# Designing a minibinder for a Phytophthora OTU domain-containing protein

The target is an OTU domain-containing protein from Phytophthora, possibly just one domain of it. The binder is a 72-residue helical minibinder. All structures and binding effects here are computed, not measured.

Target sequence: MHEWHLRYQHLFDDDDSDDDKEGLCLQKPAWYTPEDIRSSLFCCLRHAFARYEDDYLTDLTQYMQELEELSGLFDEDYLVSIRNEQSDGSELAIFAAAQYHGCNIELKTLNYNCKVVSTFTYSVDDASRTISIARIGLYYCLQVEGMHI

Starting binder: NELEELKEIFKGDSNIFKSMIKLLEKIISEYENAEEKDEEVIETLEEILIDVKENSLDVEQTYLKIVYALRQ

Predicted complex (target, then binder):
Amino acid sequence: MHEWHLRYQHLFDDDDSDDDKEGLCLQKPAWYTPEDIRSSLFCCLRHAFARYEDDYLTDLTQYMQELEELSGLFDEDYLVSIRNEQSDGSELAIFAAAQYHGCNIELKTLNYNCKVVSTFTYSVDDASRTISIARIGLYYCLQVEGMHI
Amino acid sequence: NELEELKEIFKGDSNIFKSMIKLLEKIISEYENAEEKDEEVIETLEEILIDVKENSLDVEQTYLKIVYALRQ
Repeated sequence: MHEWHLRYQHLFDDDDSDDDKEGLCLQKPAWYTPEDIRSSLFCCLRHAFARYEDDYLTDLTQYMQELEELSGLFDEDYLVSIRNEQSDGSELAIFAAAQYHGCNIELKTLNYNCKVVSTFTYSVDDASRTISIARIGLYYCLQVEGMHI
Repeated sequence: NELEELKEIFKGDSNIFKSMIKLLEKIISEYENAEEKDEEVIETLEEILIDVKENSLDVEQTYLKIVYALRQ
């Protein structure tokens, strides 16, 4: 798991995938690539929504337990693993995060040849924004807006 | 109450896809026989059924796609 972060660094550089019709930025897309492999999805969520406080994952897992579509589907060991930053995440967690934040979450699944093999959007009625997350195996990274400089 | 039946299948420990196929076929039949048919829901469920039979979805993705279809 650790080595593939280094192995796939070129996916997160914008020099091989030039689509300039959308960007005024120097690089697109720019990526946030969490260093904590064991909790990368939730690192992406913390970054996307600026939620770095200690109780964020407690609040999120409490919401996951209460959401009607998901209630009863999570065992406590899984929820504890999220709070302890030891969970790879799940599509159910992404669905819950979309609802919790009122935000569409687009998930791009990549194969190990760096090709997008599927895309699915966890939509929310009247969502305020859309964020895009890429998944390679069990590792998640966040597409951030292009940055000046 | 389709959501509760779906949750019970999802929490099962064997033959989840076969049980989901059976439930999907049951729901589609019920919608087709309703006095007011919702053709969009029926089409969406039929697409999910095809995808499940082709093994193109995992369990969580199948569950969530059905949830989205039933919310229409």

The target's site combines acidic residues (Glu68, Glu69, Glu91) with hydrophobic ones on helices (Leu70, Leu92, Phe95), a loop (Leu73) and strands (Phe120, Tyr122). The binder faces it with helices 1 and 4. Each trial mutates the baseline, the best design so far.

## 1. What does D58T do in the loop before helix 4?

Result: D58T is predicted to improve binding. The binder's Asp58 sits near the like charge of target Glu91, whereas neutral Thr58 hydrogen-bonds to it. Trading repulsion for a hydrogen bond probably explains the gain, although nearby contacts also shift. D58T enters the baseline.

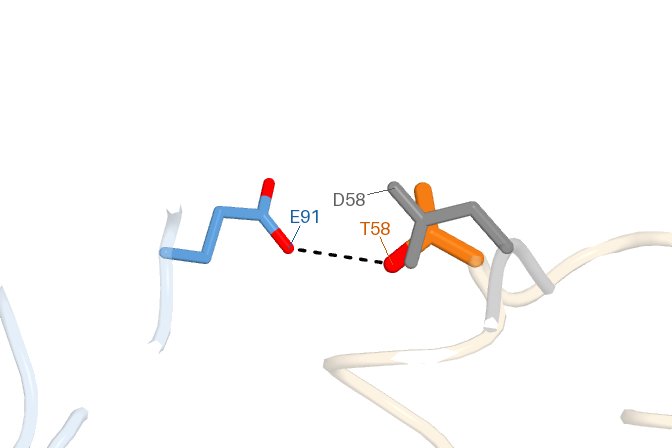
D58T beside target Glu91, with the old side chain gray, the new one orange and the target blue. Throughout, dashed lines are the polar contacts of just the one model drawn; the text follows the consensus of the predictions, so the two can differ.

## 2. How does E60I/L64Y fare on helix 4?

Result: The pair is strongly disfavored by the calculation. Ile60 packs on target Glu91, Leu92 and Tyr122 but lacks Glu60's hydrogen bonds to Ser90 and the Glu91 backbone. Tyr64 gives up Leu64's contact with target Leu92 and bonds to the Ser123 backbone, while binder Tyr68 loses that bond and its aromatic packing. Tyr64 may displace its neighbor, but neither mutation is tested alone.

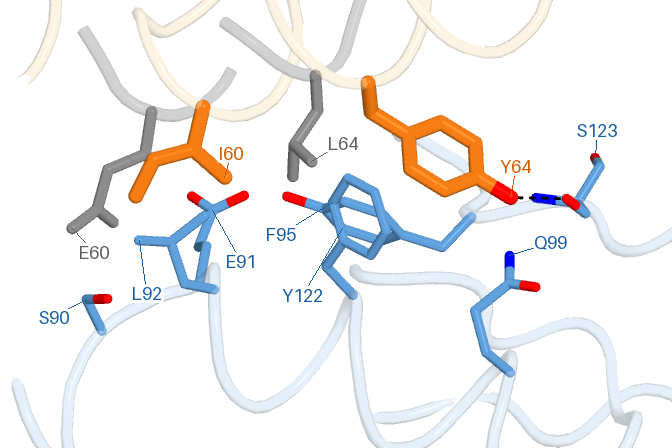
E60I/L64Y with target Ser90, Glu91, Leu92, Phe95, Tyr122 and Ser123.

## 3. What happens with L3K on helix 1?

Result: This variant is far less likely to bind, by the model. Binder Leu3 rests against target Glu68. Lysine might seem a natural partner for that acid, yet no reliable pose emerges, suggesting that leucine's shape matters more here than charge pairing.

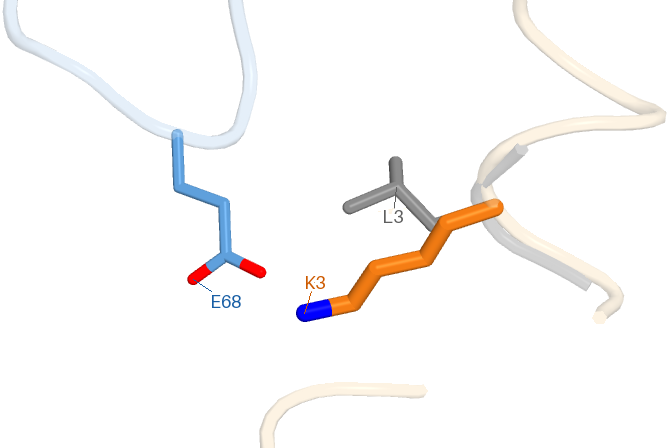
L3K beside target Glu68.

## 4. What is the effect of E60Q on helix 4?

Result: E60Q is predicted to impair binding severely. Binder Glu60 hydrogen-bonds to target Ser90 and the Glu91 backbone, despite lying near Glu91's charge. Glutamine would remove that repulsion and could still form hydrogen bonds, but the model cannot place the variant with confidence. The contacts do not explain why.

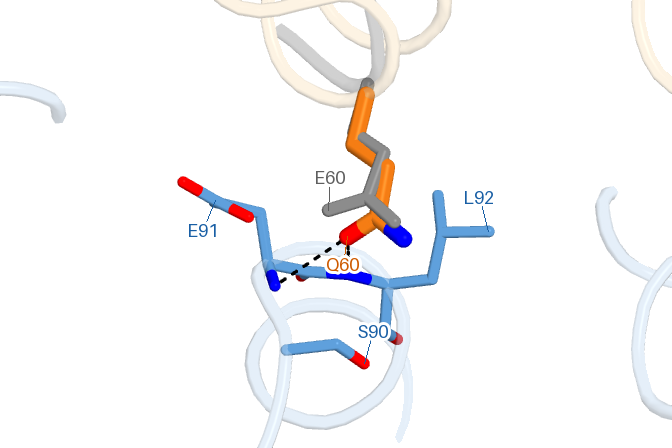
E60Q with target Ser90, Glu91 and Leu92.

## 5. How does E60F fare at the same position?

Result: E60F is a poorer predicted binder. The ring reaches target Leu70, Glu91, Leu92, Phe95 and Tyr122, but Glu60's hydrogen bonds disappear. Binder Phe10 and Lys11 also lose their contacts with target Leu92 and Leu73, respectively, so the added packing may come at helix 1's expense.

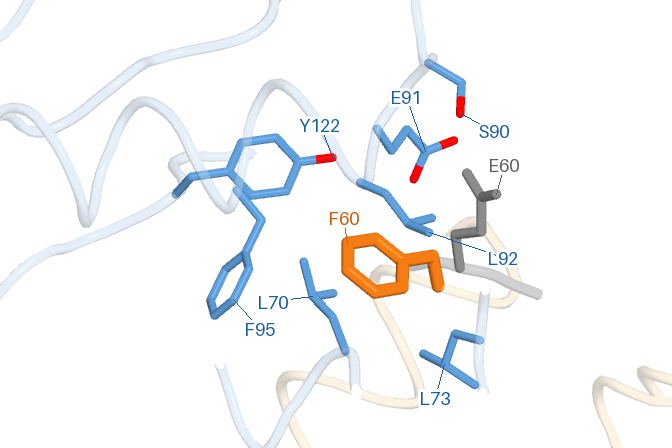
E60F among target Leu70, Glu91, Leu92, Phe95 and Tyr122.

## 6. What does K7E/F10N do on helix 1?

Result: The pair is predicted to destabilize the complex greatly, and leaves no dependable pose. Binder Lys7 hydrogen-bonds to the backbone of target Glu68 and Ser71, while Phe10 covers Leu73 and Leu92. Glutamate cannot donate those bonds, and asparagine is small and polar, so either change could be responsible.

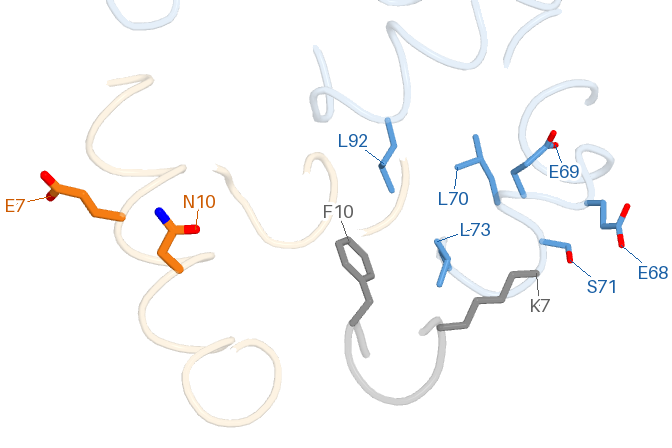
K7E/F10N laid onto the baseline pose, near target Glu68, Ser71, Leu73 and Leu92.

## 7. What happens with R71K on helix 4?

Result: Predicted binding is essentially unchanged. Like Arg71, the binder's Lys71 forms a salt bridge with target Glu69, and it also packs against that residue. Either positive side chain appears to serve. The baseline keeps arginine.

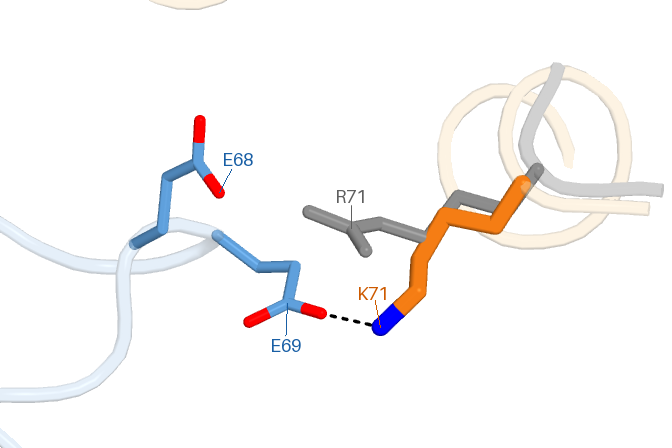
R71K with target Glu68 and Glu69.

## 8. How does F10H/K11P fare on helix 1?

Result: The calculation strongly disfavors this variant and finds no convincing pose. Binder Phe10 and Lys11 both lie against target Leu73. Histidine is more polar than phenylalanine, and proline can disrupt a helix; their effects cannot be separated here.

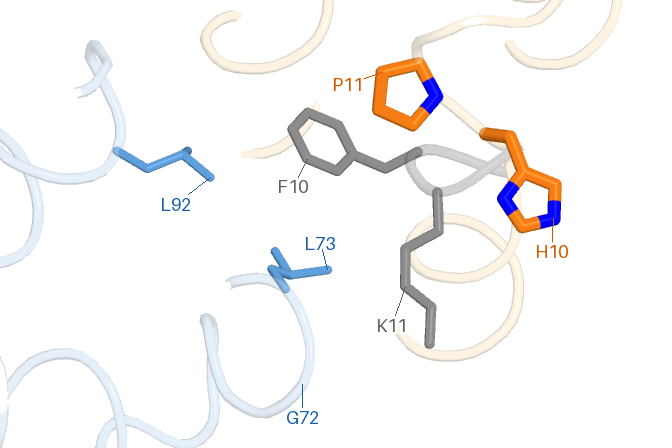
F10H/K11P laid onto the baseline pose, near target Gly72, Leu73 and Leu92.

## 9. What is the effect of L3I/K7F on helix 1?

Result: This is a much poorer predicted binder, with an uncertain pose. Isoleucine reshapes the side chain that meets target Glu68, and phenylalanine cannot make Lys7's hydrogen bonds to the target backbone. Either loss could unseat the helix.

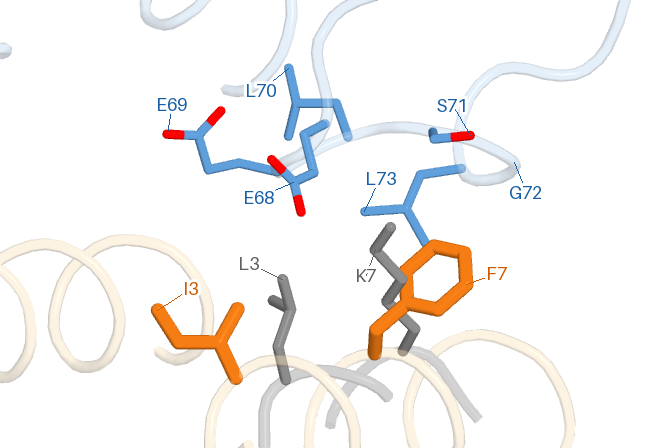
L3I/K7F near target Glu68, Glu69, Ser71 and Leu73.

## 10. What does K18D/L64F do on helices 2 and 4?

Result: The pair is predicted to stabilize the complex. Binder position 18 makes no lasting target contact before or after. Phe64 keeps Leu64's contacts with target Leu92, Phe95 and Tyr122 and adds Leu70. Binder Leu57 now meets target Phe120, though Glu60 lets go of Ser90. Fuller packing of the hydrophobic patch is a plausible cause, but L64F is not tested alone. Both mutations join the baseline.

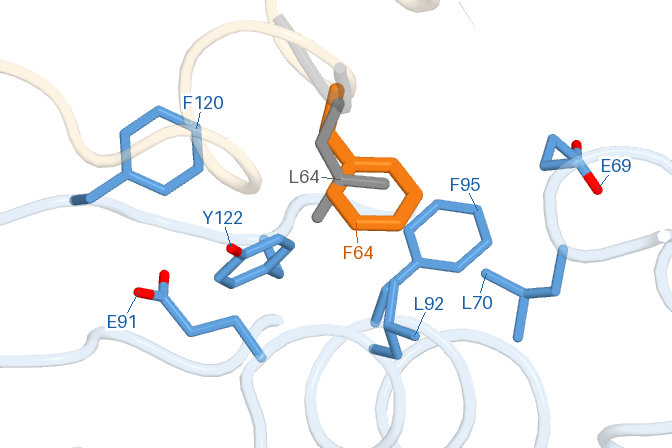
L64F among target Leu70, Leu92, Phe95 and Tyr122.

## 11. What happens with E60G/Y68F on helix 4?

Result: Binding is predicted to be sharply impaired, and no trustworthy pose remains. Glycine removes Glu60's packing on target Glu91 and may loosen the helix. Phe68 retains a ring that could meet target Phe95, but lacks the hydroxyl for bonding to the Ser123 backbone. Either could contribute.

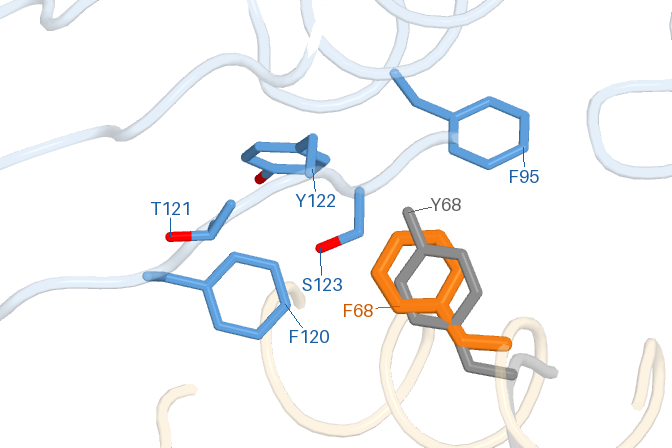
Y68F near target Phe95, Tyr122 and Ser123.

## 12. How does M20F/T44S fare on helices 2 and 3?

Result: The pair is strongly favored by the calculation. Neither position steadily touches the target, before or after. Elsewhere, binder Leu3 packs on target Glu68, and Arg71 gains a salt bridge to it. Altered packing within the binder may position its interface helices better, though the contacts do not establish this or single out a mutation. Both are carried forward.

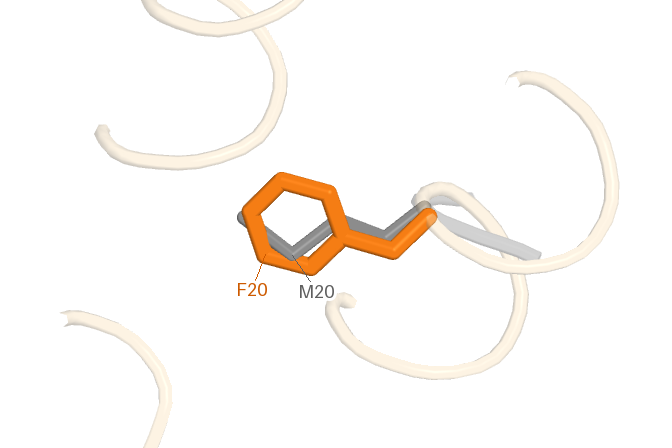
M20F, with no target residue close enough to draw.

## 13. What does F10I/R71H do on helices 1 and 4?

Result: The model rates this variant much less likely to bind. Ile10 keeps Phe10's contact with target Leu73 but misses Leu92. His71, shorter and mostly neutral, loses Arg71's salt bridges to target Glu68 and Glu69. Both losses may matter.

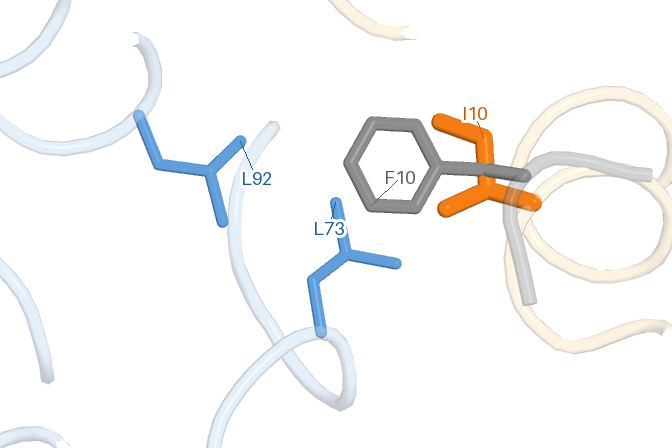
F10I with target Leu73 and Leu92.

## 14. What is the effect of L3V/L57I on helix 1 and the loop before helix 4?

Result: A large loss of binding is predicted. Val3 loses Leu3's contact with target Glu68, Ile57 loses Leu57's with Phe120, and binder Arg71 no longer pairs with Glu68. These beta-branched replacements may lack leucine's reach, though their shares of the loss are unknown.

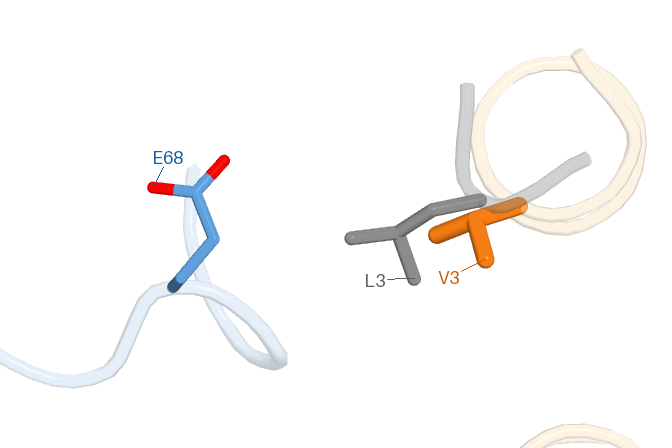
L3V beside target Glu68.

## 15. What happens with D38N/E43R in a loop and helix 3?

Result: The calculation finds little difference. Neither position has a steady target contact in either form, which probably explains why the charge changes are tolerated. Binder Tyr68 gains packing on target Tyr122 without clear benefit, and the baseline stays.

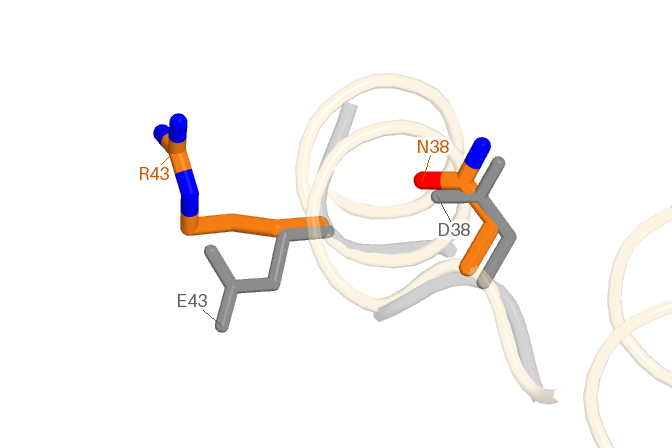
D38N/E43R, with no target residue close enough to draw.

## 16. How does F10R fare on helix 1?

Result: F10R is a far poorer predicted binder. Arg10 touches target Leu73 but, unlike Phe10, not Leu92, and binder Arg71 stops packing on Glu69. Together with the other substitutions here, this suggests that the position needs a broad, nonpolar side chain spanning both leucines.

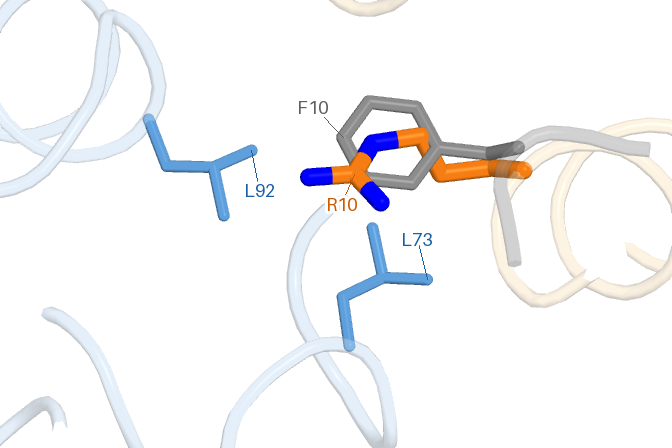
F10R with target Leu73 and Leu92.

## What does this target want from a binder?

The best design comes from trial 12 and carries K18D/M20F/T44S/D58T/L64F. It is a far better predicted binder than the start, with a confidently modelled interface.

Final binder: NELEELKEIFKGDSNIFDSFIKLLEKIISEYENAEEKDEEVIESLEEILIDVKENSLTVEQTYFKIVYALRQ

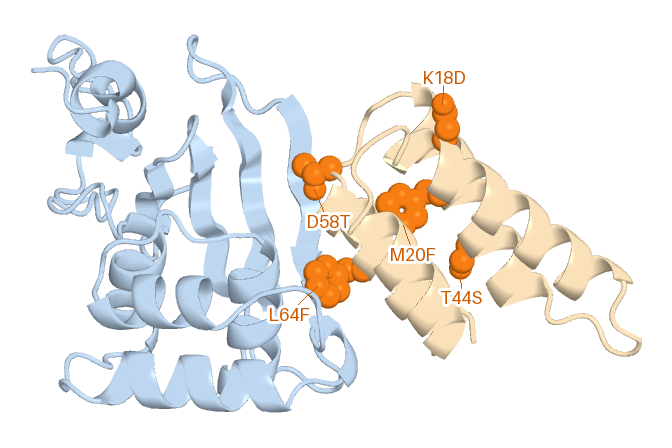
The final complex, with the target pale blue, the binder pale orange and the side chains that differ from the start as orange spheres.

On the binder's helix 1, the predictions favor Leu3 against target Glu68, Lys7 donating hydrogen bonds to the target backbone, and Phe10 spanning Leu73 and Leu92. In the loop, they favor Leu57 on target Phe120 and a neutral hydrogen-bonding Thr58 beside Glu91.

On helix 4, the preferred design has Phe64 in the target's Leu70, Leu92, Phe95 and Tyr122 patch, Tyr68 bonding to the Ser123 backbone, and a positive residue at 71 facing Glu69. Binder Glu60 is worth keeping despite the nearby like charge, since every variant replacing it fares worse. Residues away from the interface also deserve attention, as M20F/T44S shows.

The predictions argue against an acid at binder position 58, polar or smaller residues at 10, and replacing Leu3. Evidence for positions 7, 57, 64 and 68 is less certain, because they change only in pairs.